User: A phenylalanine sits among glutamines and charged residues on a helical face of an ESAT-6-like protein from Thermomonosporaceae. What suits a nanobody to this site?

Target: MSYSSMDFGAMQQAYATFQAKFTQMQSELDDLEKSVESKLAQWEDDAKNAYFDAKRQWEQSAQEIGRVLQQLGEVINFSSETGQSTVRTNVNLISG

Starting nanobody: EVQLVESGGGLVQAGGSLRLSCVASGINILGFTMAWYRQPPGNERDWVATIKPTRTYYADSVKGRFTVSRDNAKNTLYLQMNSLEPEDTATYYCWDSILDIWGQGTLVTVSS

Reply: Structures and binding effects here all come from a model's assessment of the interface, so none is measured. Numbering runs sequentially along each chain, without an antibody scheme. Each trial makes replacements in the parent, the best nanobody so far, which at first has no reliable placement on the target.

User: What does N28P+I29L+L30G in CDR1 do, together with S97F in CDR3?

Reply: It is predicted to be neutral, so the parent stays. F97 lies against target E59 and Q63, with a backbone hydrogen bond to Q63. CDR1 offers little: P28 grazes target Q19, while L29 and G30 find no lasting partner.

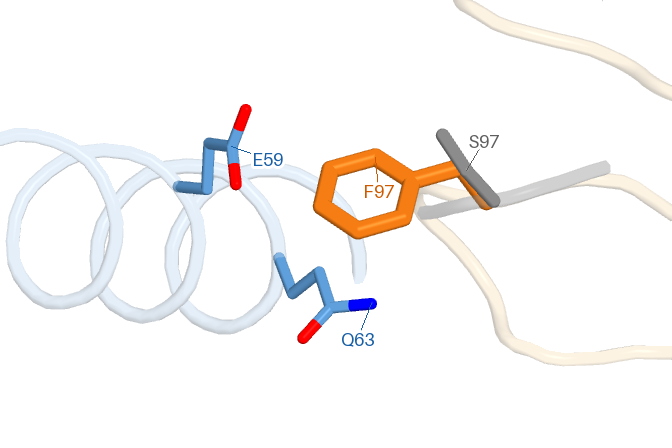
S97F near target E59 and Q63, with the old side chain gray, the new one orange and target residues blue. In every panel, a dashed line is a polar contact in that particular model; the text follows the consensus of the predictions, so the two can differ.

User: And T54L+Y57T in CDR2?

Reply: Predicted binding is weaker. Both replacements remove a hydroxyl from its original place, but neither design docks reliably, so contacts cannot explain the loss.

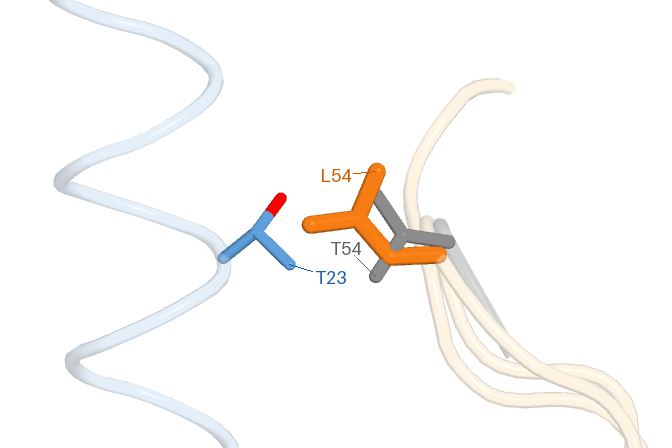
T54L near target T23, with the old binder laid onto the new pose.

User: What about N28Q+I29F+F32Q+S97F?

Reply: This is a large predicted gain, and it becomes the parent. Q28 meets target Q19, while Q32 rests on target T23 and Q26 and makes a backbone hydrogen bond to Q26. F97 again engages target E59 and Q63; F29 has no consistent contact. Glutamines plausibly suit this polar patch, though no single replacement can take the credit.

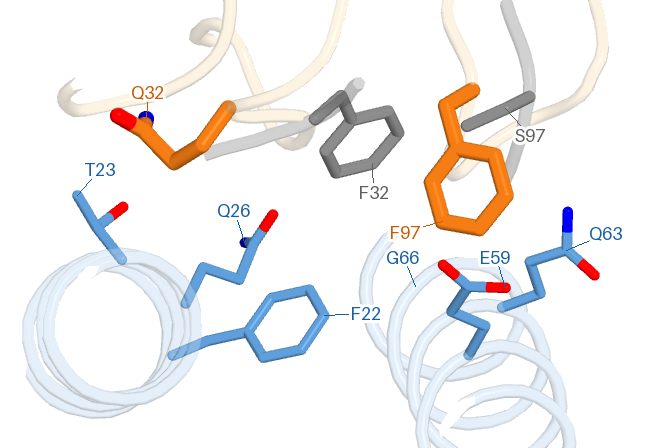
F32Q and S97F with target F22, T23, Q26, E59, Q63 and G66.

User: How does L30A+Q32E+R55T+I98L fare?

Reply: It is expected to hurt badly, and the placement becomes uncertain. In the parent, L30 covers target Q19, L69 and Q70, and I98 covers target F22, Q26, A62 and G66. Binder R55 forms salt bridges with target D30, E33 and E37. Removing that positive charge while adding a negative one probably suits an acidic patch poorly.

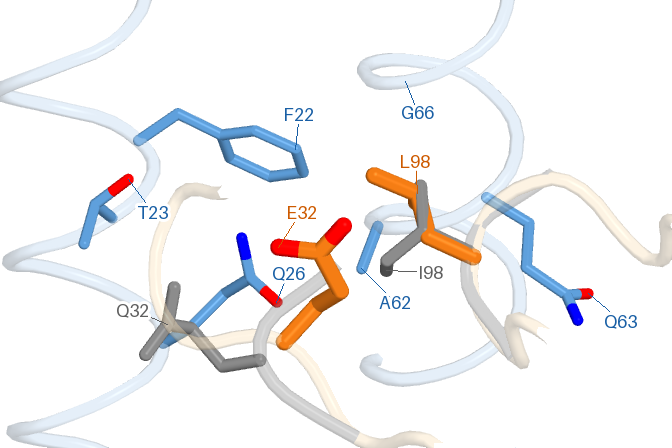
I98L and Q32E laid onto the earlier pose, near target F22, Q26, A62 and G66.

User: Suppose CDR3 takes F97L+L99F?

Reply: The pair is computed to be strongly unfavorable. The parent's F97 lies on target E59 and Q63, and its L99 on target Q70. Moving the aromatic ring along the loop keeps both positions hydrophobic, yet no dependable docking remains.

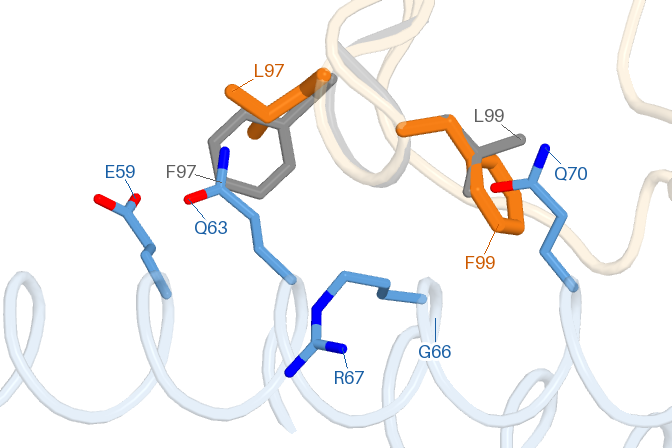
F97L and L99F laid onto the earlier pose, near target E59, Q63 and Q70.

User: And F97L+L99F+D100N?

Reply: Again the predicted loss is large, with no settled placement. Binder D100 has no regular partner in the parent, and neutralizing it does not rescue the pair.

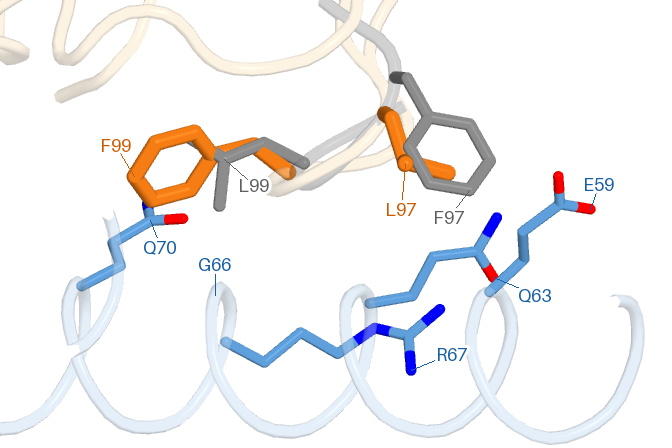
F97L and L99F with target E59, Q63, G66, R67 and Q70.

User: What happens with G31N+K52R?

Reply: Predicted binding is much weaker. In the parent, G31 brushes target Q26, and K52 lies against target D30, near the like-charged target K55. Arginine keeps the charge but is bulkier, and asparagine changes the loop's backbone preferences. Either might explain why the variant cannot be placed reliably.

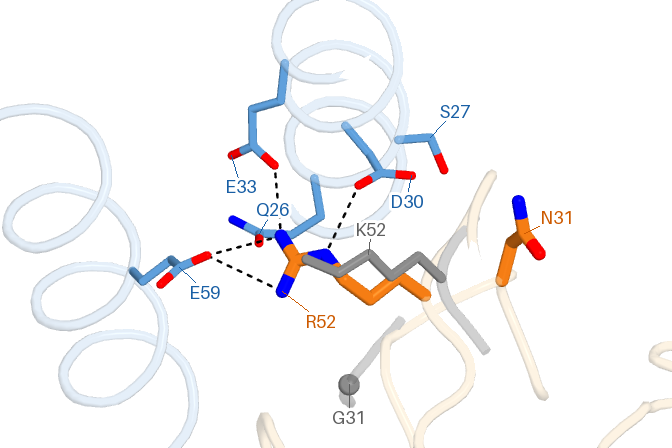
K52R and G31N near target Q26, S27, D30 and E33.

User: Then G31P+F97L+L99F?

Reply: This is predicted to be advantageous and is carried forward. L97 keeps the backbone bond to target Q63, and F99 rests on target Q70. The nanobody settles differently: binder G26 gains a backbone hydrogen bond to target Q70, and Q28 gains such bonds to target Q19 and Q70. Binder L30 lets go of target Q19 and Q26, while F29 now fits against target Q19, F22, G66, L69 and Q70.

Only G31P separates this from the earlier F97L+L99F trial, so proline makes the difference in this background. It has no persistent contact itself and probably acts by shaping CDR1.

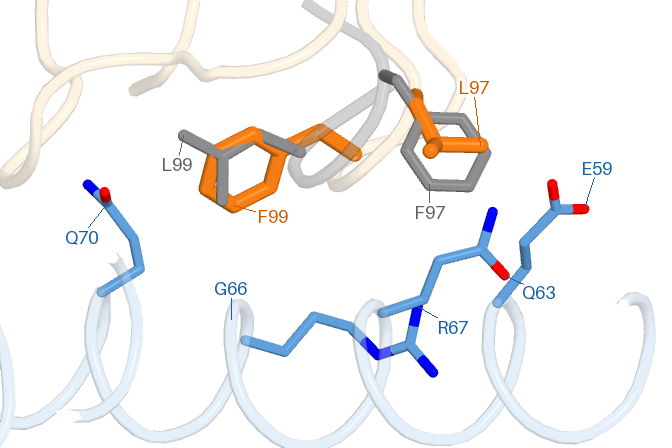
F97L and L99F beside target E59, Q63, G66, R67 and Q70.

User: From that parent, what does F29L+I98L+D100W give?

Reply: A large predicted loss, with the docking left uncertain. Leucine may fill F29's broad niche poorly, and it branches differently from I98, which sits on target A62 and G66. Tryptophan also adds bulk where D100 only skims target Q63. These effects cannot be separated.

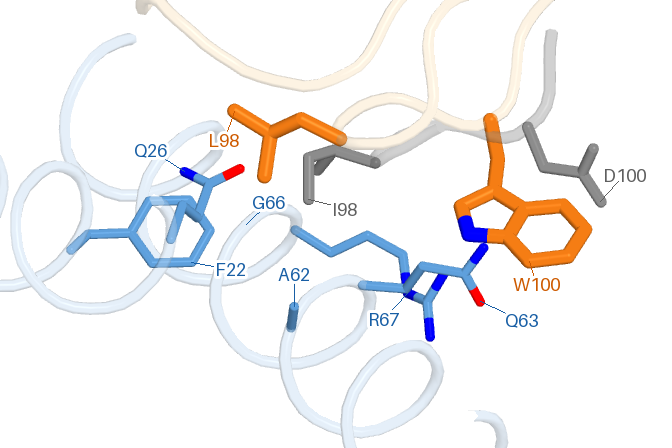
D100W and I98L laid onto the earlier pose, near target A62, Q63, G66 and R67.

User: How about P53L+I98S?

Reply: It is predicted to be very damaging, and no trustworthy placement emerges. The parent's P53 nestles against target S27 and D30, and leucine would loosen that turn. Serine at 98 is small and polar, probably a poor cover for target A62 and G66.

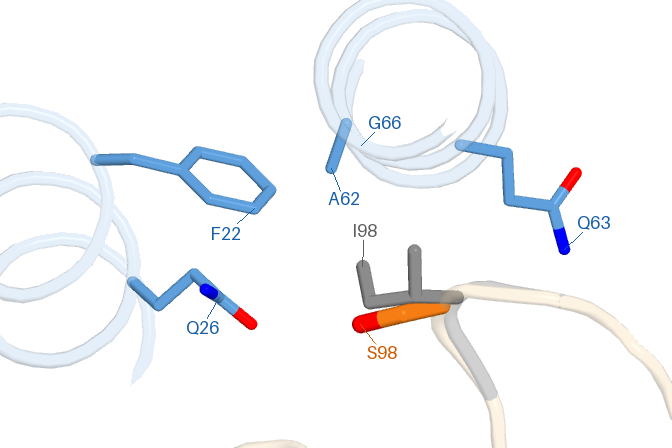
I98S laid onto the earlier pose, near target F22, A62 and G66.

User: And Q28P+F29L+Q32F+Y57I?

Reply: The set is computed to be highly unfavorable. The nanobody moves, and positions 28 and 29 both disengage. Proline lacks a backbone NH, which may help explain why Q28's bonds to target Q19 and Q70 vanish. Binder G26 loses target Q70, and I98 leaves target G66. F32 extends from target Q26 to F22 and T23, apparently without compensating. Position 57 stays out of contact.

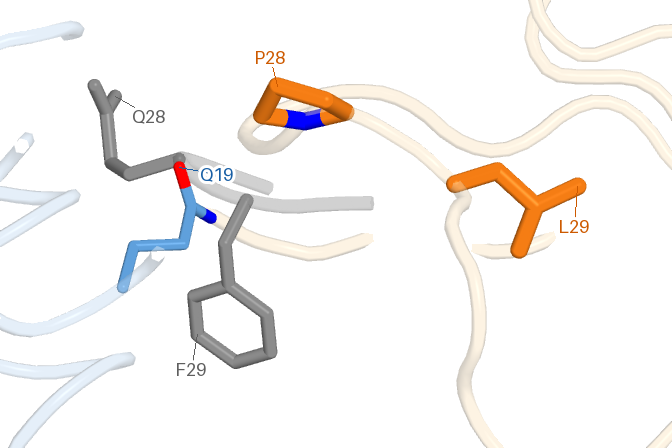
Q28P and F29L near target Q19, with the old binder laid onto the new pose.

User: What does Q28L+Y57L do?

Reply: It is expected to help, and it becomes the parent. L28 keeps the backbone bonds to target Q19 and Q70 and still lies along target Q70, G73 and E74, giving up the hydrogen bond to target N77. Leucine may suit the flat spot that a helical glycine leaves. Position 57 remains unengaged, but an indirect contribution cannot be excluded.

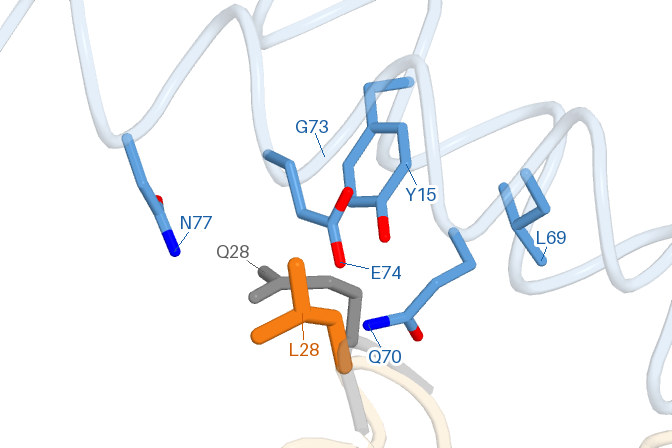
Q28L with target Y15, L69, Q70, G73, E74 and N77.

User: What about L28T+Q32T?

Reply: Predicted binding weakens. T28 touches target Y15, Q70 and G73 but lacks leucine's backbone bonds, and T32 adds target T23 to Q26. Binder G26 loses its bond to target Q70, and L30 displaces F29 from target Q19 and F22. Binder L97 gains contact with target Q63, but the disturbed CDR1 seems to matter more.

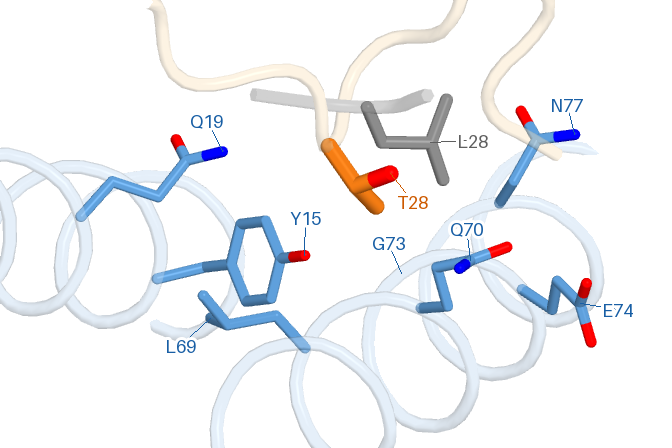
L28T near target Y15, Q19, Q70 and G73.

User: And three phenylalanines, Q32F+L97F+I98F?

Reply: They bring a large predicted loss. F32 still meets target Q26, and F97 retains target E59 and Q63. However, where I98 spans target F22, A62, Q63 and G66, F98 reaches only F22, suggesting that the ring fits poorly. Binder K52 also comes near target K55, a like charge.

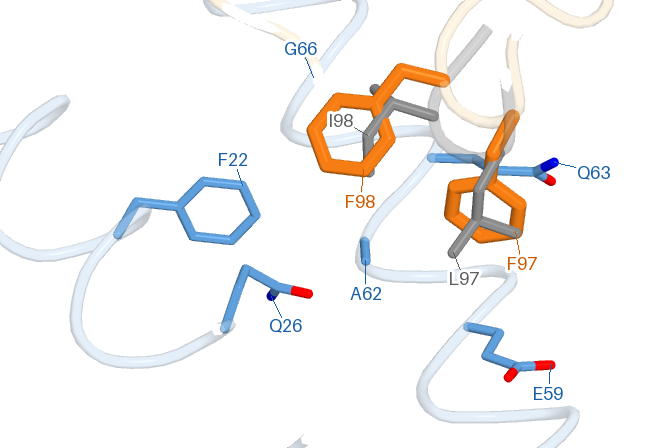
I98F and L97F with target F22, Q26, E59, A62, Q63 and G66.

User: How does I27T+L28I+P53R+F99L fare?

Reply: It is expected to hurt greatly, leaving the docking unresolved. The parent's I27 only grazes target Q70, but L28 and F99 rest on it, and P53 sits against target S27 and D30. Branching near the backbone at 28, as with threonine, may disturb CDR1, although the other replacements could equally be responsible.

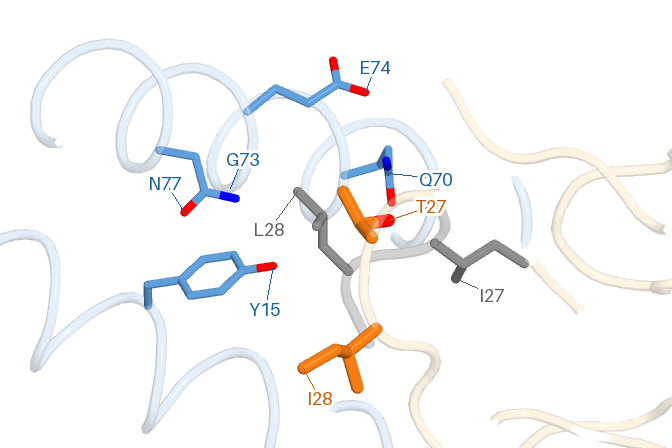
L28I and I27T laid onto the earlier pose, near target Q70, G73 and E74.

User: And F29Y+P53S+I98Y+F99D?

Reply: This is predicted to be severely damaging, with no reliable placement. Tyrosine adds a hydroxyl where F29 meets target F22 and L69, and a ring where I98 fits against target A62 and G66. The turn at 53 loses its proline, and a charge replaces the ring on target Q70. Any of these could contribute.

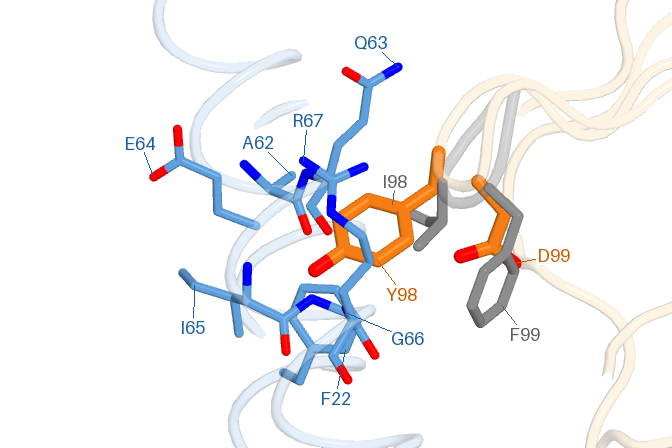
I98Y and F99D laid onto the earlier pose, near target F22, A62, Q63, G66 and R67.

User: Which design is best overall, and what does this target want?

Reply: The best carries N28L+I29F+G31P+F32Q+Y57L+S97L+L99F relative to the start. Its predicted binding is much stronger, and its interface is modelled with confidence.

Final nanobody: EVQLVESGGGLVQAGGSLRLSCVASGILFLPQTMAWYRQPPGNERDWVATIKPTRTLYADSVKGRFTVSRDNAKNTLYLQMNSLEPEDTATYYCWDLIFDIWGQGTLVTVSS

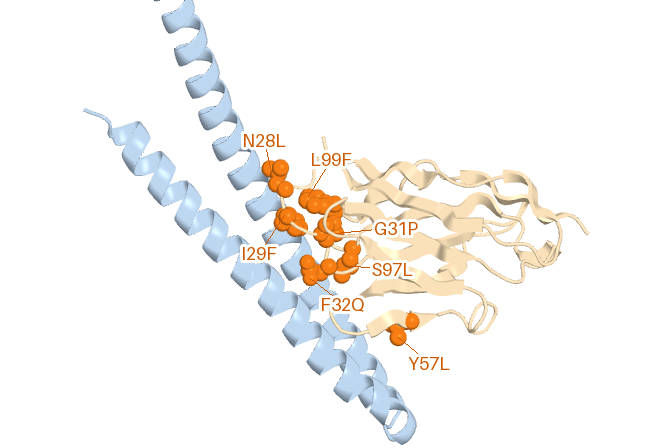
The whole final complex, with the target pale blue, the binder pale orange and side chains that differ from the start as orange spheres.

The predictions favor hydrophobic side chains over the patch around target F22, A62, G66 and L69: phenylalanine at binder 29 and isoleucine at 98. They favor leucine at 28 along target G73, and a CDR1 containing P31, with backbone bonds to target Q19 and Q70. Binder Q32 meets target Q26, L97 holds target E59 and Q63, and F99 and framework V2 flank target Q70.

The acidic patch calls for polar and positive partners. Binder K52 pairs with target E33, R55 with target D30, E33 and E37, and T54 hydrogen-bonds to target D30 and D31, with P53 alongside.

The predictions argue against rings or serine at 98, proline or beta-branched residues at 28, replacing F29 or P53, removing R55's charge, and using L97 with F99 without P31. Most of these warnings come from combined replacements, so the blame on any one position remains an inference.